# Antibody Fv design against a Tsi6 family immunity protein

Target, a Tsi6 family immunity protein from Vandammella animalimorsus: MIIEDLLTAIAKAKEMTEFRLNVNRNYGVYIHAKEQLENMQDAVAGKISIDGLVIDIGIMAVKELEASDPEYADALSLAAYLFKQWFSRMS

Starting Fv: VH: EVQLQQSGPELEKPGASVKISCKASGYTFTYYLMNWVKQSNGKSLEWIGNIFVRVDYPSYNQKFKGRATLTVDKSSSTAYMQLKSLTSEDSAVYYCARGEVFGPALHYWGQGTTLTVSS VL: DIQMTQSPASLSASVGETVTITCRASKNINNELAWYQQKQGKSPQLLVYNANSLAEGVPSRFSGSGSGTQFSLKINSLQPEDFGSYYCQHYNVNPYTFGGGTKLEIK

Predicted structure:
């Protein structure tokens, strides 16, 4: 099911983000990714409204991480892609 | 220059399976979605599904789920669509088409592959 | 599924005329709509995406408009190469359905 895949993708991307923040806590890309992944998780759980919610970590992953950290870029891209599909169904 | 080169015409019997290929060149294969579209009677267009190449994640029109399988071979920049349990209603032209991951209008199309299913 | 109702199904016009083709979505699709042109025996080609953005290389006599559920493709000063079939498609939510098409013929 798409929602199971989405929750799995969010969890994986969050784990990878936390590992990277433990190494470089001030890198803006990691901080931004953490915030958006938490918002995505909270939206799926119904804790926050989806109205006006904007997720751009997929675009960021391509622009900032693809060459230097392709596995992390993949995780962020999948989570963002599946969230967009889930979001379109809820709108 | 972006090019999508599809495999040649197919003639099959009902109940068989077919696998159509789409070889991409002129761009980074993993950056995009590869979509598949069916055109019946030279007129009606139906979206079959797509695959997010980078992460090998297929999505299907429910109408084709269970019969269509979308795959990629990243090393050869080739996408595949397999269609099983063929009937005469599957006779059509099949296109691959590249779309953006976020905003997936179909910017580039293959030349099409004609499938004929008859007894 | 979101249904795309395209009209007219066929249309005859002369070179130099202006024509408009419409597409209605059964649900709000925001601006997530594309227009394609298909000439006989050829693959479709993208003309317009995101409702009103022209694809690369498409002449400025083509324009798209609309949002939500009502969309139009306008072709000013028809040229001989513009005759063929036109399709809308949404990409809001799976499945990404197409309109039934409009055949534009020379009068």
């Amino acid at each position: 099911m798409i929602i199971e895949d989405l929750l799995t993708a969010i969890a994986k991307a969050k784990e990878m983000t936390e590992f990277r923040l433990n190494v470089n806590r001030n890198y803006g890309v990691y901080i931004h990714a953490k915030e958006q992944l938490e918002n995505m998780q909270d939206a799926v759980a119904g804790k926050i409204s989806i109205d006006g919610l904007v997720i751009d970590i997929g675009i960021m992953a391509v622009k900032e991480l693809e060459a230097s950290d392709p596995e992390y870029a993949d995780a962020l891209s999948l989570a963002a892609y599946l969230f967009k599909q889930w979001f379109s169904r809820m709108s | 220059e972006v090019q999508l080169q599809q495999s040649g015409p197919e003639l099959e019997k009902p109940g068989a399976s077919v696998k159509i290929s789409c070889k991409a060149s002129g761009y980074t294969f993993t950056y995009y979605l590869m979509n598949w579209v069916k055109q019946s009677n030279g007129k009606s267009l139906e979206w079959i599904g797509n695959i997010f190449v980078r992460v090998d994640y297929p999505s299907y029109n429910q109408k084709f789920k269970g019969r269509a399988t979308l795959t990629v071979d990243k090393s050869s920049s080739t996408a595949y669509m397999q269609l099983k349990s063929l009937t005469s209603e599957d006779s059509a032209v099949y296109y691959c088409a590249r779309g953006e991951v976020f905003g997936p209008a179909l910017h580039y199309w293959g030349q099409g592959t004609t499938l004929t299913v008859s007894s | 599924d979101i249904q795309m109702t395209q009209s007219p199904a066929s249309l005859s016009a002369s070179v130099g005329e202006t024509v408009t083709i419409t597409c209605r979505a059964s649900k709000n699709i925001n601006n997530e709509l594309a227009w394609y042109q298909q000439k006989q025996g050829k693959s479709p080609q993208l003309l317009v995406y995101n409702a009103n953005s022209l694809a690369e290389g498409v002449p400025s006599r083509f324009s798209g408009s609309g949002s939500g559920t009502q969309f139009s493709l306008k072709i000013n000063s028809l040229q001989p190469e513009d005759f063929g079939s036109y399709y809308c498609q949404h990409y809001n939510v799976n499945p990404y359905t197409f309109g039934g098409g409009t055949k534009l013929e020379i009068k």

The site is mostly helical. In the starting model, target Tyr81 is surrounded by VH Leu33, Phe52, Val101 and Phe102, with target Leu78 and Leu82 extending the nonpolar patch. VH also meets the target's acidic Asp5, Glu66 and Asp74, while VL meets its Lys84, Ser88 and Arg89.

All structures and binding effects here are computed, with no experimental measurements. Binder residues are marked VH or VL and numbered sequentially along each chain; unmarked residues belong to the target. Each candidate is built on the best design so far, called the reference.

## VH Phe52Thr and VH Arg54Lys

Versus the reference, VH Phe52Thr with VH Arg54Lys is predicted to bind far worse. In the reference, VH Phe52 rests against Ser77 and Tyr81, and VH Arg54 forms salt bridges with Glu66 and Asp74. The candidate has no reliable pose. Losing either the aromatic ring or arginine's broad charged group could be responsible.

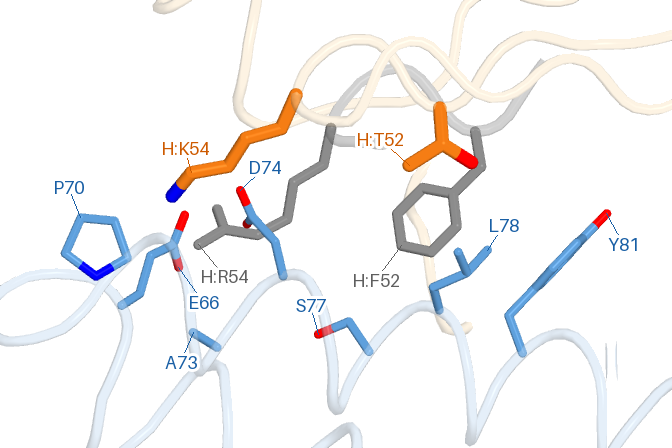
VH Phe52Thr and VH Arg54Lys, with old side chains gray, new ones orange, and target residues including Glu66, Asp74 and Tyr81 blue. Each close-up shows one of several predicted models, with close polar atoms joined by dashes; some don't hold up in repeat predictions, and the text doesn't count them.

## VH Tyr57Phe and VL Asn94Gln

Changes: VH Tyr57Phe and VL Asn94Gln. Predicted hold on the target: looser. VH Phe57 still lies against Asp5, Leu78 and Leu82 but lacks the hydroxyl that hydrogen-bonds to Asp5. VL Gln94 gains hydrogen bonds to Tyr81 and Arg89. The lost Asp5 bond may outweigh these gains, though neither change is tested alone.

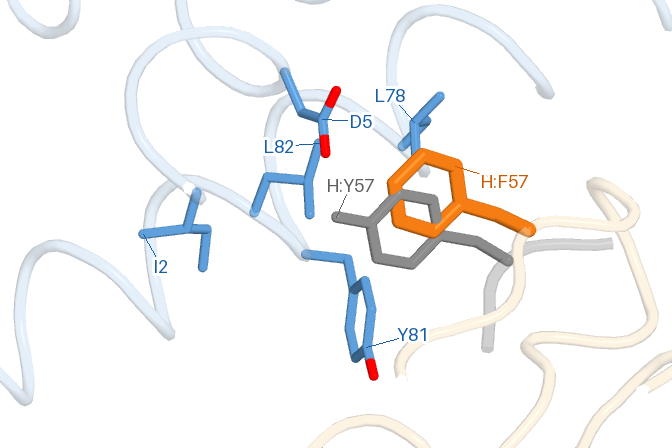
VH Tyr57Phe beside target Asp5, Leu78 and Leu82.

## VH Tyr57Asn

The complex with the VH Tyr57Asn candidate is predicted to be far less tight than the reference. No dependable pose emerges. Asparagine is polar but short, and probably cannot both cover Leu78 and Leu82 and reach Asp5 as tyrosine does.

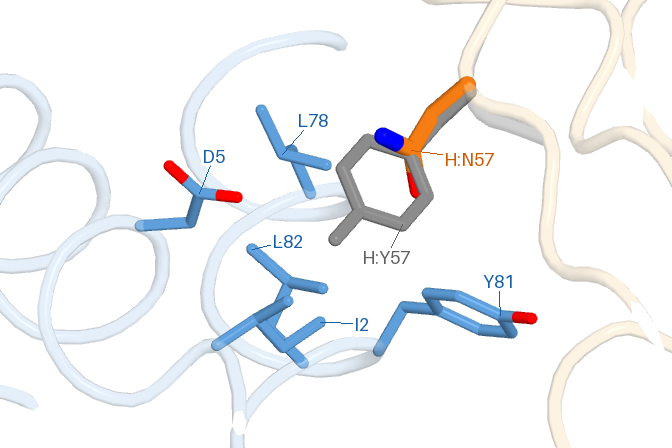
VH Tyr57Asn with target Asp5, Leu78 and Leu82.

## VH Tyr32Lys

Versus the reference, VH Tyr32Lys is predicted to bind better, and it is carried forward. Neither side chain touches the target steadily, so the effect appears indirect. Neighbouring VH Tyr31 switches its hydrogen bond from Glu66 to Asp74, and both it and VH Phe102 gain contact with Ser77. VH Arg54 gives up its Glu66 salt bridge. Extra positive charge may also suit this acidic region.

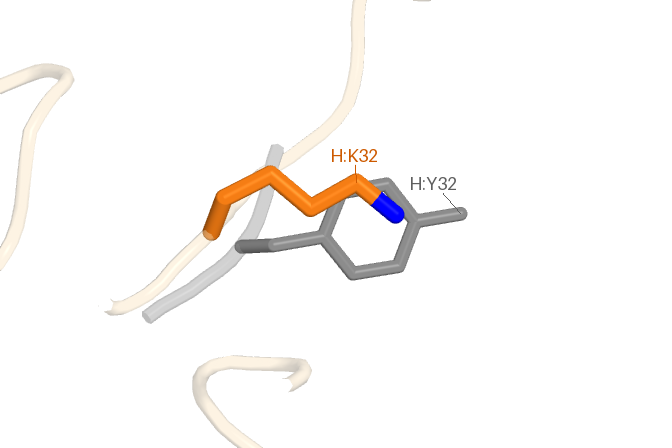
VH Tyr32Lys, with no target residue close enough to draw.

## VH Ala105Val

Change: VH Ala105Val. Modelled hold on the target: looser. This CDR-H3 position has no lasting target contact before or after. Elsewhere, VL Tyr96 loses its hydrogen bond to Gln85, while VH Asn50 gains one to Tyr81. The branched side chain may shift the surrounding loops.

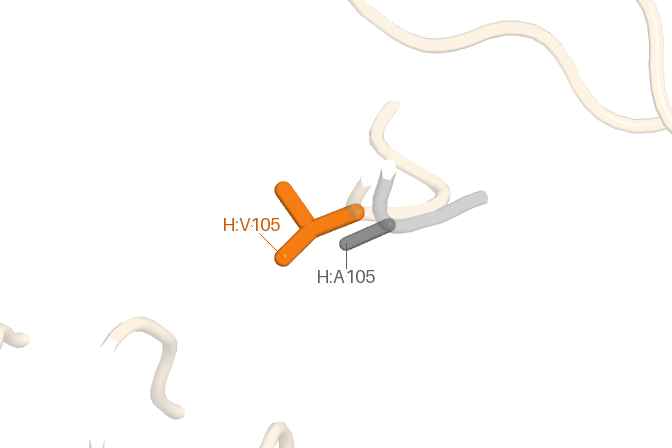
VH Ala105Val, with no target residue within drawing range.

## VH Phe52Leu

The VH Phe52Leu candidate is predicted to form a far looser complex than the reference. Leucine keeps the Tyr81 contact but misses Ser77. VH Phe102 also leaves Ser77, and hydrogen bonds from VH Tyr31 to Asp74 and from VL Lys27 to the Ser88 backbone disappear. Hydrophobicity alone seems insufficient: the flat ring may help seat the whole interface.

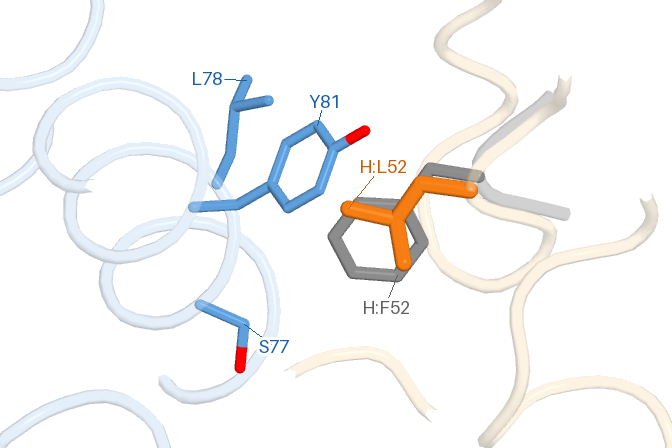
VH Phe52Leu beside target Ser77, Leu78 and Tyr81.

## VL Asn92Phe and VL Asn94Asp

Versus the reference, VL Asn92Phe with VL Asn94Asp is expected to bind better, and both changes are kept. VL Phe92 preserves the backbone hydrogen bonds to Lys84 and Ser88 and adds packing against Ser88. Where VL Asn94 only grazes Gln85 and Arg89, aspartate makes backbone hydrogen bonds to both and pairs its negative charge with Arg89. Either CDR-L3 change could supply the gain.

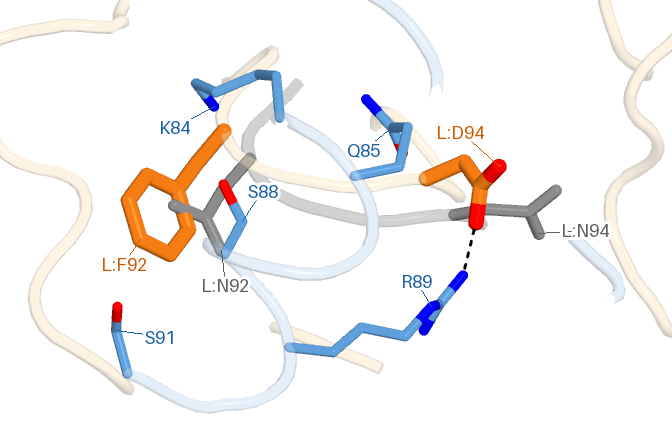
VL Asn92Phe and VL Asn94Asp with target Lys84, Gln85, Ser88 and Arg89.

## VH Arg54Lys, VH Tyr57Gly and VL Phe92Tyr

Changes: VH Arg54Lys, VH Tyr57Gly and VL Phe92Tyr. Predicted hold: far looser. The candidate cannot be placed with confidence, so its contacts are unknown. Glycine removes the side chain spanning Asp5, Leu78 and Leu82, a plausible cause given VH Tyr57Asn. The changes facing Asp74 and Ser88 may also contribute.

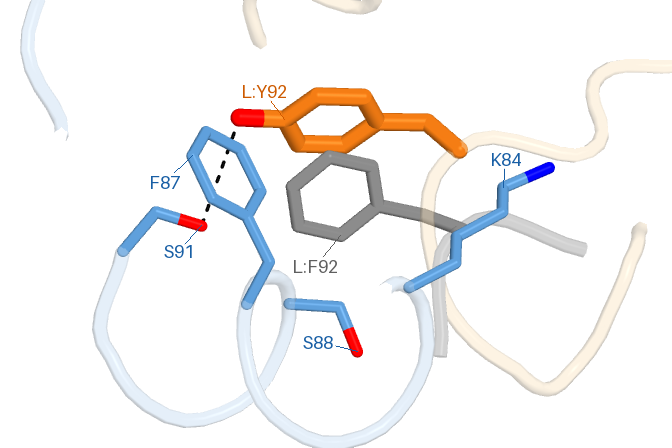
VL Phe92Tyr near target Lys84, Phe87, Ser88 and Ser91.

## VH Tyr57Thr, VL Lys27Phe and VL Val93Gly

With VH Tyr57Thr, VL Lys27Phe and VL Val93Gly, the modelled complex is much less tight than the reference. VH Thr57 retains Leu78 but loses Asp5 and Leu82. VL Phe27 trades a hydrogen bond to the Ser88 backbone for contact with Ser91, and VL Gly93 gives up valine's packing against Ser88 and Arg89. Hydrogen bonds around Gln85 also rearrange. Reduced packing in both chains probably contributes.

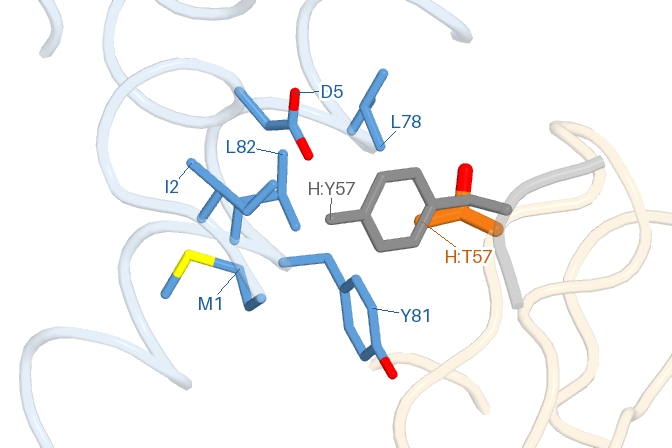
VH Tyr57Thr near target Asp5, Leu78 and Leu82.

## VH Phe52Val and VL Lys27His

Versus the reference, VH Phe52Val with VL Lys27His is computed to bind far worse. The changes remove the ring lying against Ser77, Leu78 and Tyr81 and the lysine bonded to the Ser88 backbone. The resulting pose is too uncertain to interpret. The outcome fits a need for VH Phe52 without isolating it.

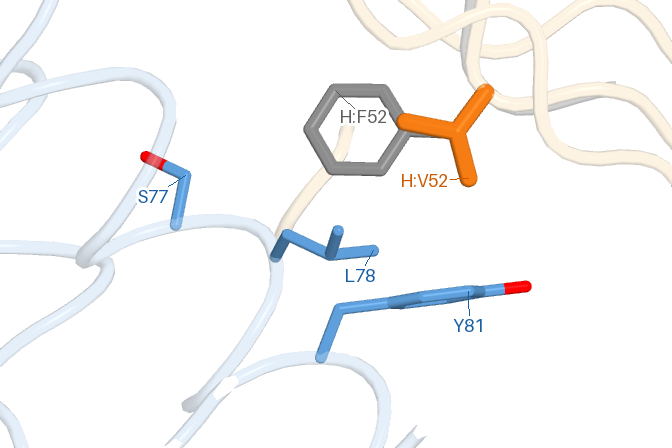
VH Phe52Val, overlaid on the reference pose, with target Ser77, Leu78 and Tyr81.

## VH Tyr31Thr

Change: VH Tyr31Thr. Predicted hold: about the same, so the reference stays. Tyrosine contacts Val62, Glu66, Asp74 and Ser77 and hydrogen-bonds to Asp74, whereas threonine makes no steady contact. However, VH Lys32 now forms salt bridges with Glu66 and Asp74, which may compensate. A residue with extensive contacts can be replaceable when a neighbour can serve the same patch.

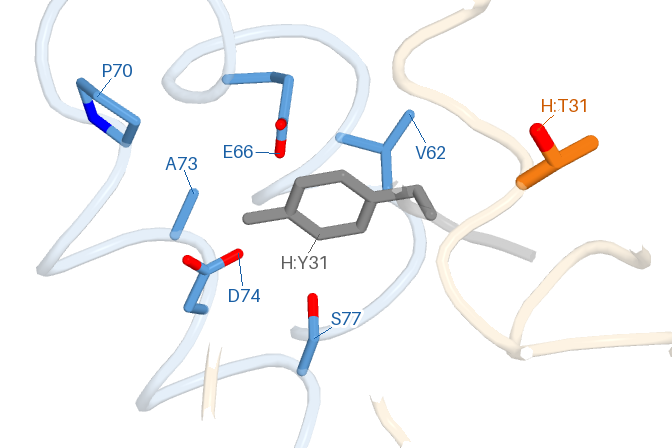
VH Tyr31Thr with target Val62, Glu66, Asp74 and Ser77.

## VH Asn50Ala and VL Asp94Asn

The complex carrying VH Asn50Ala and VL Asp94Asn is predicted to be about as tight as the reference, which is retained. VH Ala50 loses only a marginal touch on Tyr81. Restoring VL Asn94 removes the Arg89 salt bridge and the backbone bonds to Gln85 and Arg89. Unless the alanine offsets a loss, these bonds add little, hinting that VL Phe92 matters more in the earlier paired gain.

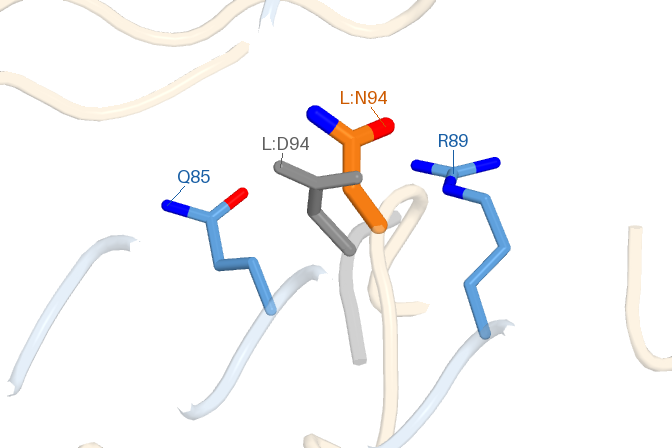
VL Asp94Asn beside target Gln85 and Arg89.

## VL Phe92Gln

Versus the reference, VL Phe92Gln is predicted to bind far worse. Glutamine hydrogen-bonds with Ser88 but loses the ring's packing there and the backbone bond to Lys84. VL Asp94 also loses its backbone bond to Gln85, and VH Phe102 its Ser77 contact. The ring may brace CDR-L3 in a way that a flexible polar side chain cannot.

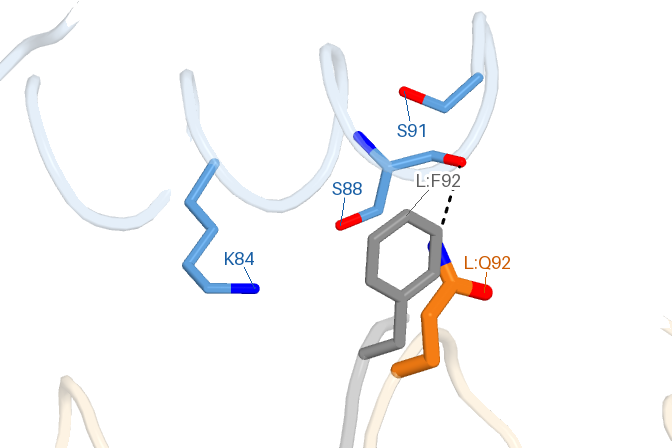
VL Phe92Gln with target Lys84, Ser88 and Ser91.

## VH Tyr31Val and VL Lys27Ser

Changes: VH Tyr31Val and VL Lys27Ser. Expected hold: looser. VH Val31 loses tyrosine's contacts around Glu66 and Asp74, and VL Ser27 does not reach the Ser88 backbone. Unlike with VH Tyr31Thr, no new VH Lys32 salt bridges appear. That absence, the loss of VL Lys27, or both could explain the difference.

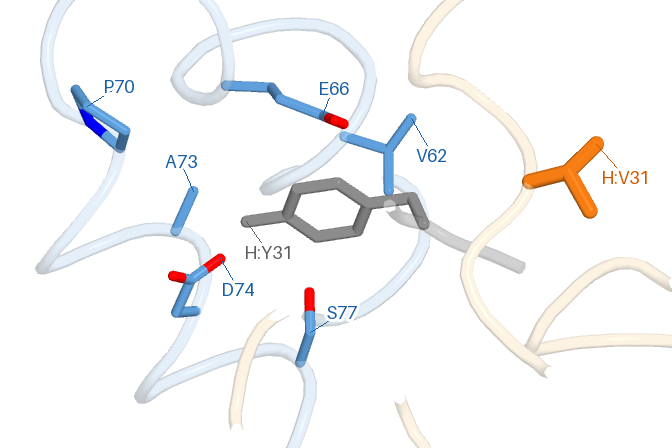
VH Tyr31Val near target Val62, Glu66, Asp74 and Ser77.

## VH Phe29Thr, VH Val53Thr and VH Gly103Leu

The complex with VH Phe29Thr, VH Val53Thr and VH Gly103Leu is predicted to be tighter than the reference, and all three changes are carried forward. None of these positions contacts the target steadily before or after, so direct contacts do not explain the gain. An effect on loop shape is possible, but no single change can be credited.

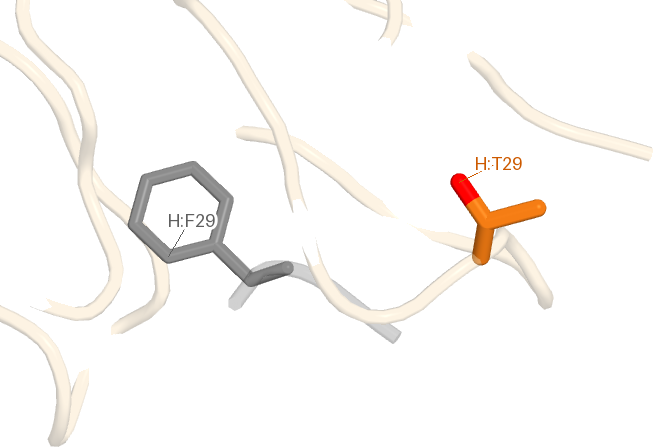
VH Phe29Thr, with the old binder overlaid on the new pose and no target residue near enough to draw.

## VL Phe92Tyr

Versus the reference, VL Phe92Tyr is predicted to bind about equally well and is not adopted. Tyrosine keeps the Ser88 packing and the backbone bonds to Lys84 and Ser88, although VH Tyr31 loses contact with Glu66. Either ring appears to serve, which points toward the VH changes in the earlier combination with VH Arg54Lys and VH Tyr57Gly.

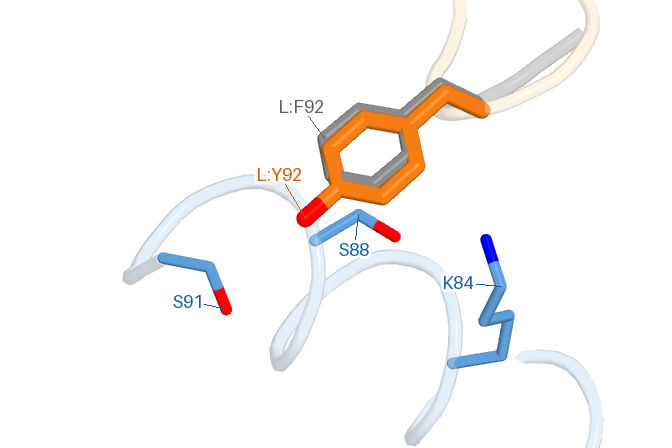
VL Phe92Tyr beside target Lys84, Ser88 and Ser91.

## VH Asn50Asp, VH Phe102Arg and VL Phe92Leu

Changes: VH Asn50Asp, VH Phe102Arg and VL Phe92Leu. Predicted hold: looser. VH Phe102 covers Gly58, Ser77, Ala80 and Tyr81, whereas arginine contacts only Ile59, suggesting that this uncharged patch suits a ring better. VL Leu92 still meets Ser88 but loses the backbone bonds, and VH Asp50, like asparagine, merely brushes Tyr81. Their individual effects are unresolved.

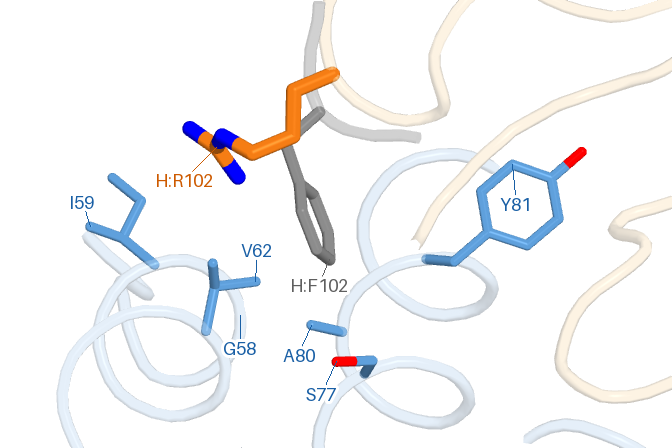
VH Phe102Arg with target Gly58, Ile59, Ser77, Ala80 and Tyr81.

## The final design and what the target favors

The best design carries VH Phe29Thr, Tyr32Lys, Val53Thr and Gly103Leu, together with VL Asn92Phe and Asn94Asp. It is predicted to bind far better than the starting Fv, and its interface is modelled with confidence.

Final Fv: VH: EVQLQQSGPELEKPGASVKISCKASGYTTTYKLMNWVKQSNGKSLEWIGNIFTRVDYPSYNQKFKGRATLTVDKSSSTAYMQLKSLTSEDSAVYYCARGEVFLPALHYWGQGTTLTVSS VL: DIQMTQSPASLSASVGETVTITCRASKNINNELAWYQQKQGKSPQLLVYNANSLAEGVPSRFSGSGSGTQFSLKINSLQPEDFGSYYCQHYFVDPYTFGGGTKLEIK

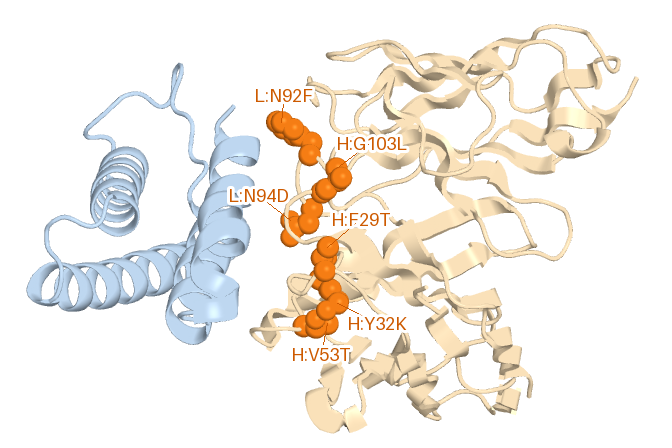
The final complex, with the target pale blue, the binder pale orange and side chains that differ from the start as orange spheres.

The predictions favor aromatic side chains along the target's helical surface: phenylalanine at VH 52 against Ser77, Leu78 and Tyr81; tyrosine at VH 57 covering Leu78 and Leu82 while bonding to Asp5; and phenylalanine or tyrosine at VL 92 against Ser88. VH Phe102 also seems worth keeping, though it is replaced only alongside other changes.

Around these rings, the favored models pair complementary charges, with VH Arg54 facing Asp74, VL Glu32 facing Lys84 and VL Asp94 facing Arg89, although that last pair may be dispensable. Lysine is preferred to tyrosine at VH 32, and with it present VH 31 tolerates threonine. Loop positions without direct contacts can shift predicted binding in either direction.

The predictions argue against nonaromatic replacements at VH 52, VH 57 and VL 92, against valine at VH 105 and, less certainly, against removing the VH Tyr57 hydroxyl or replacing VL Lys27.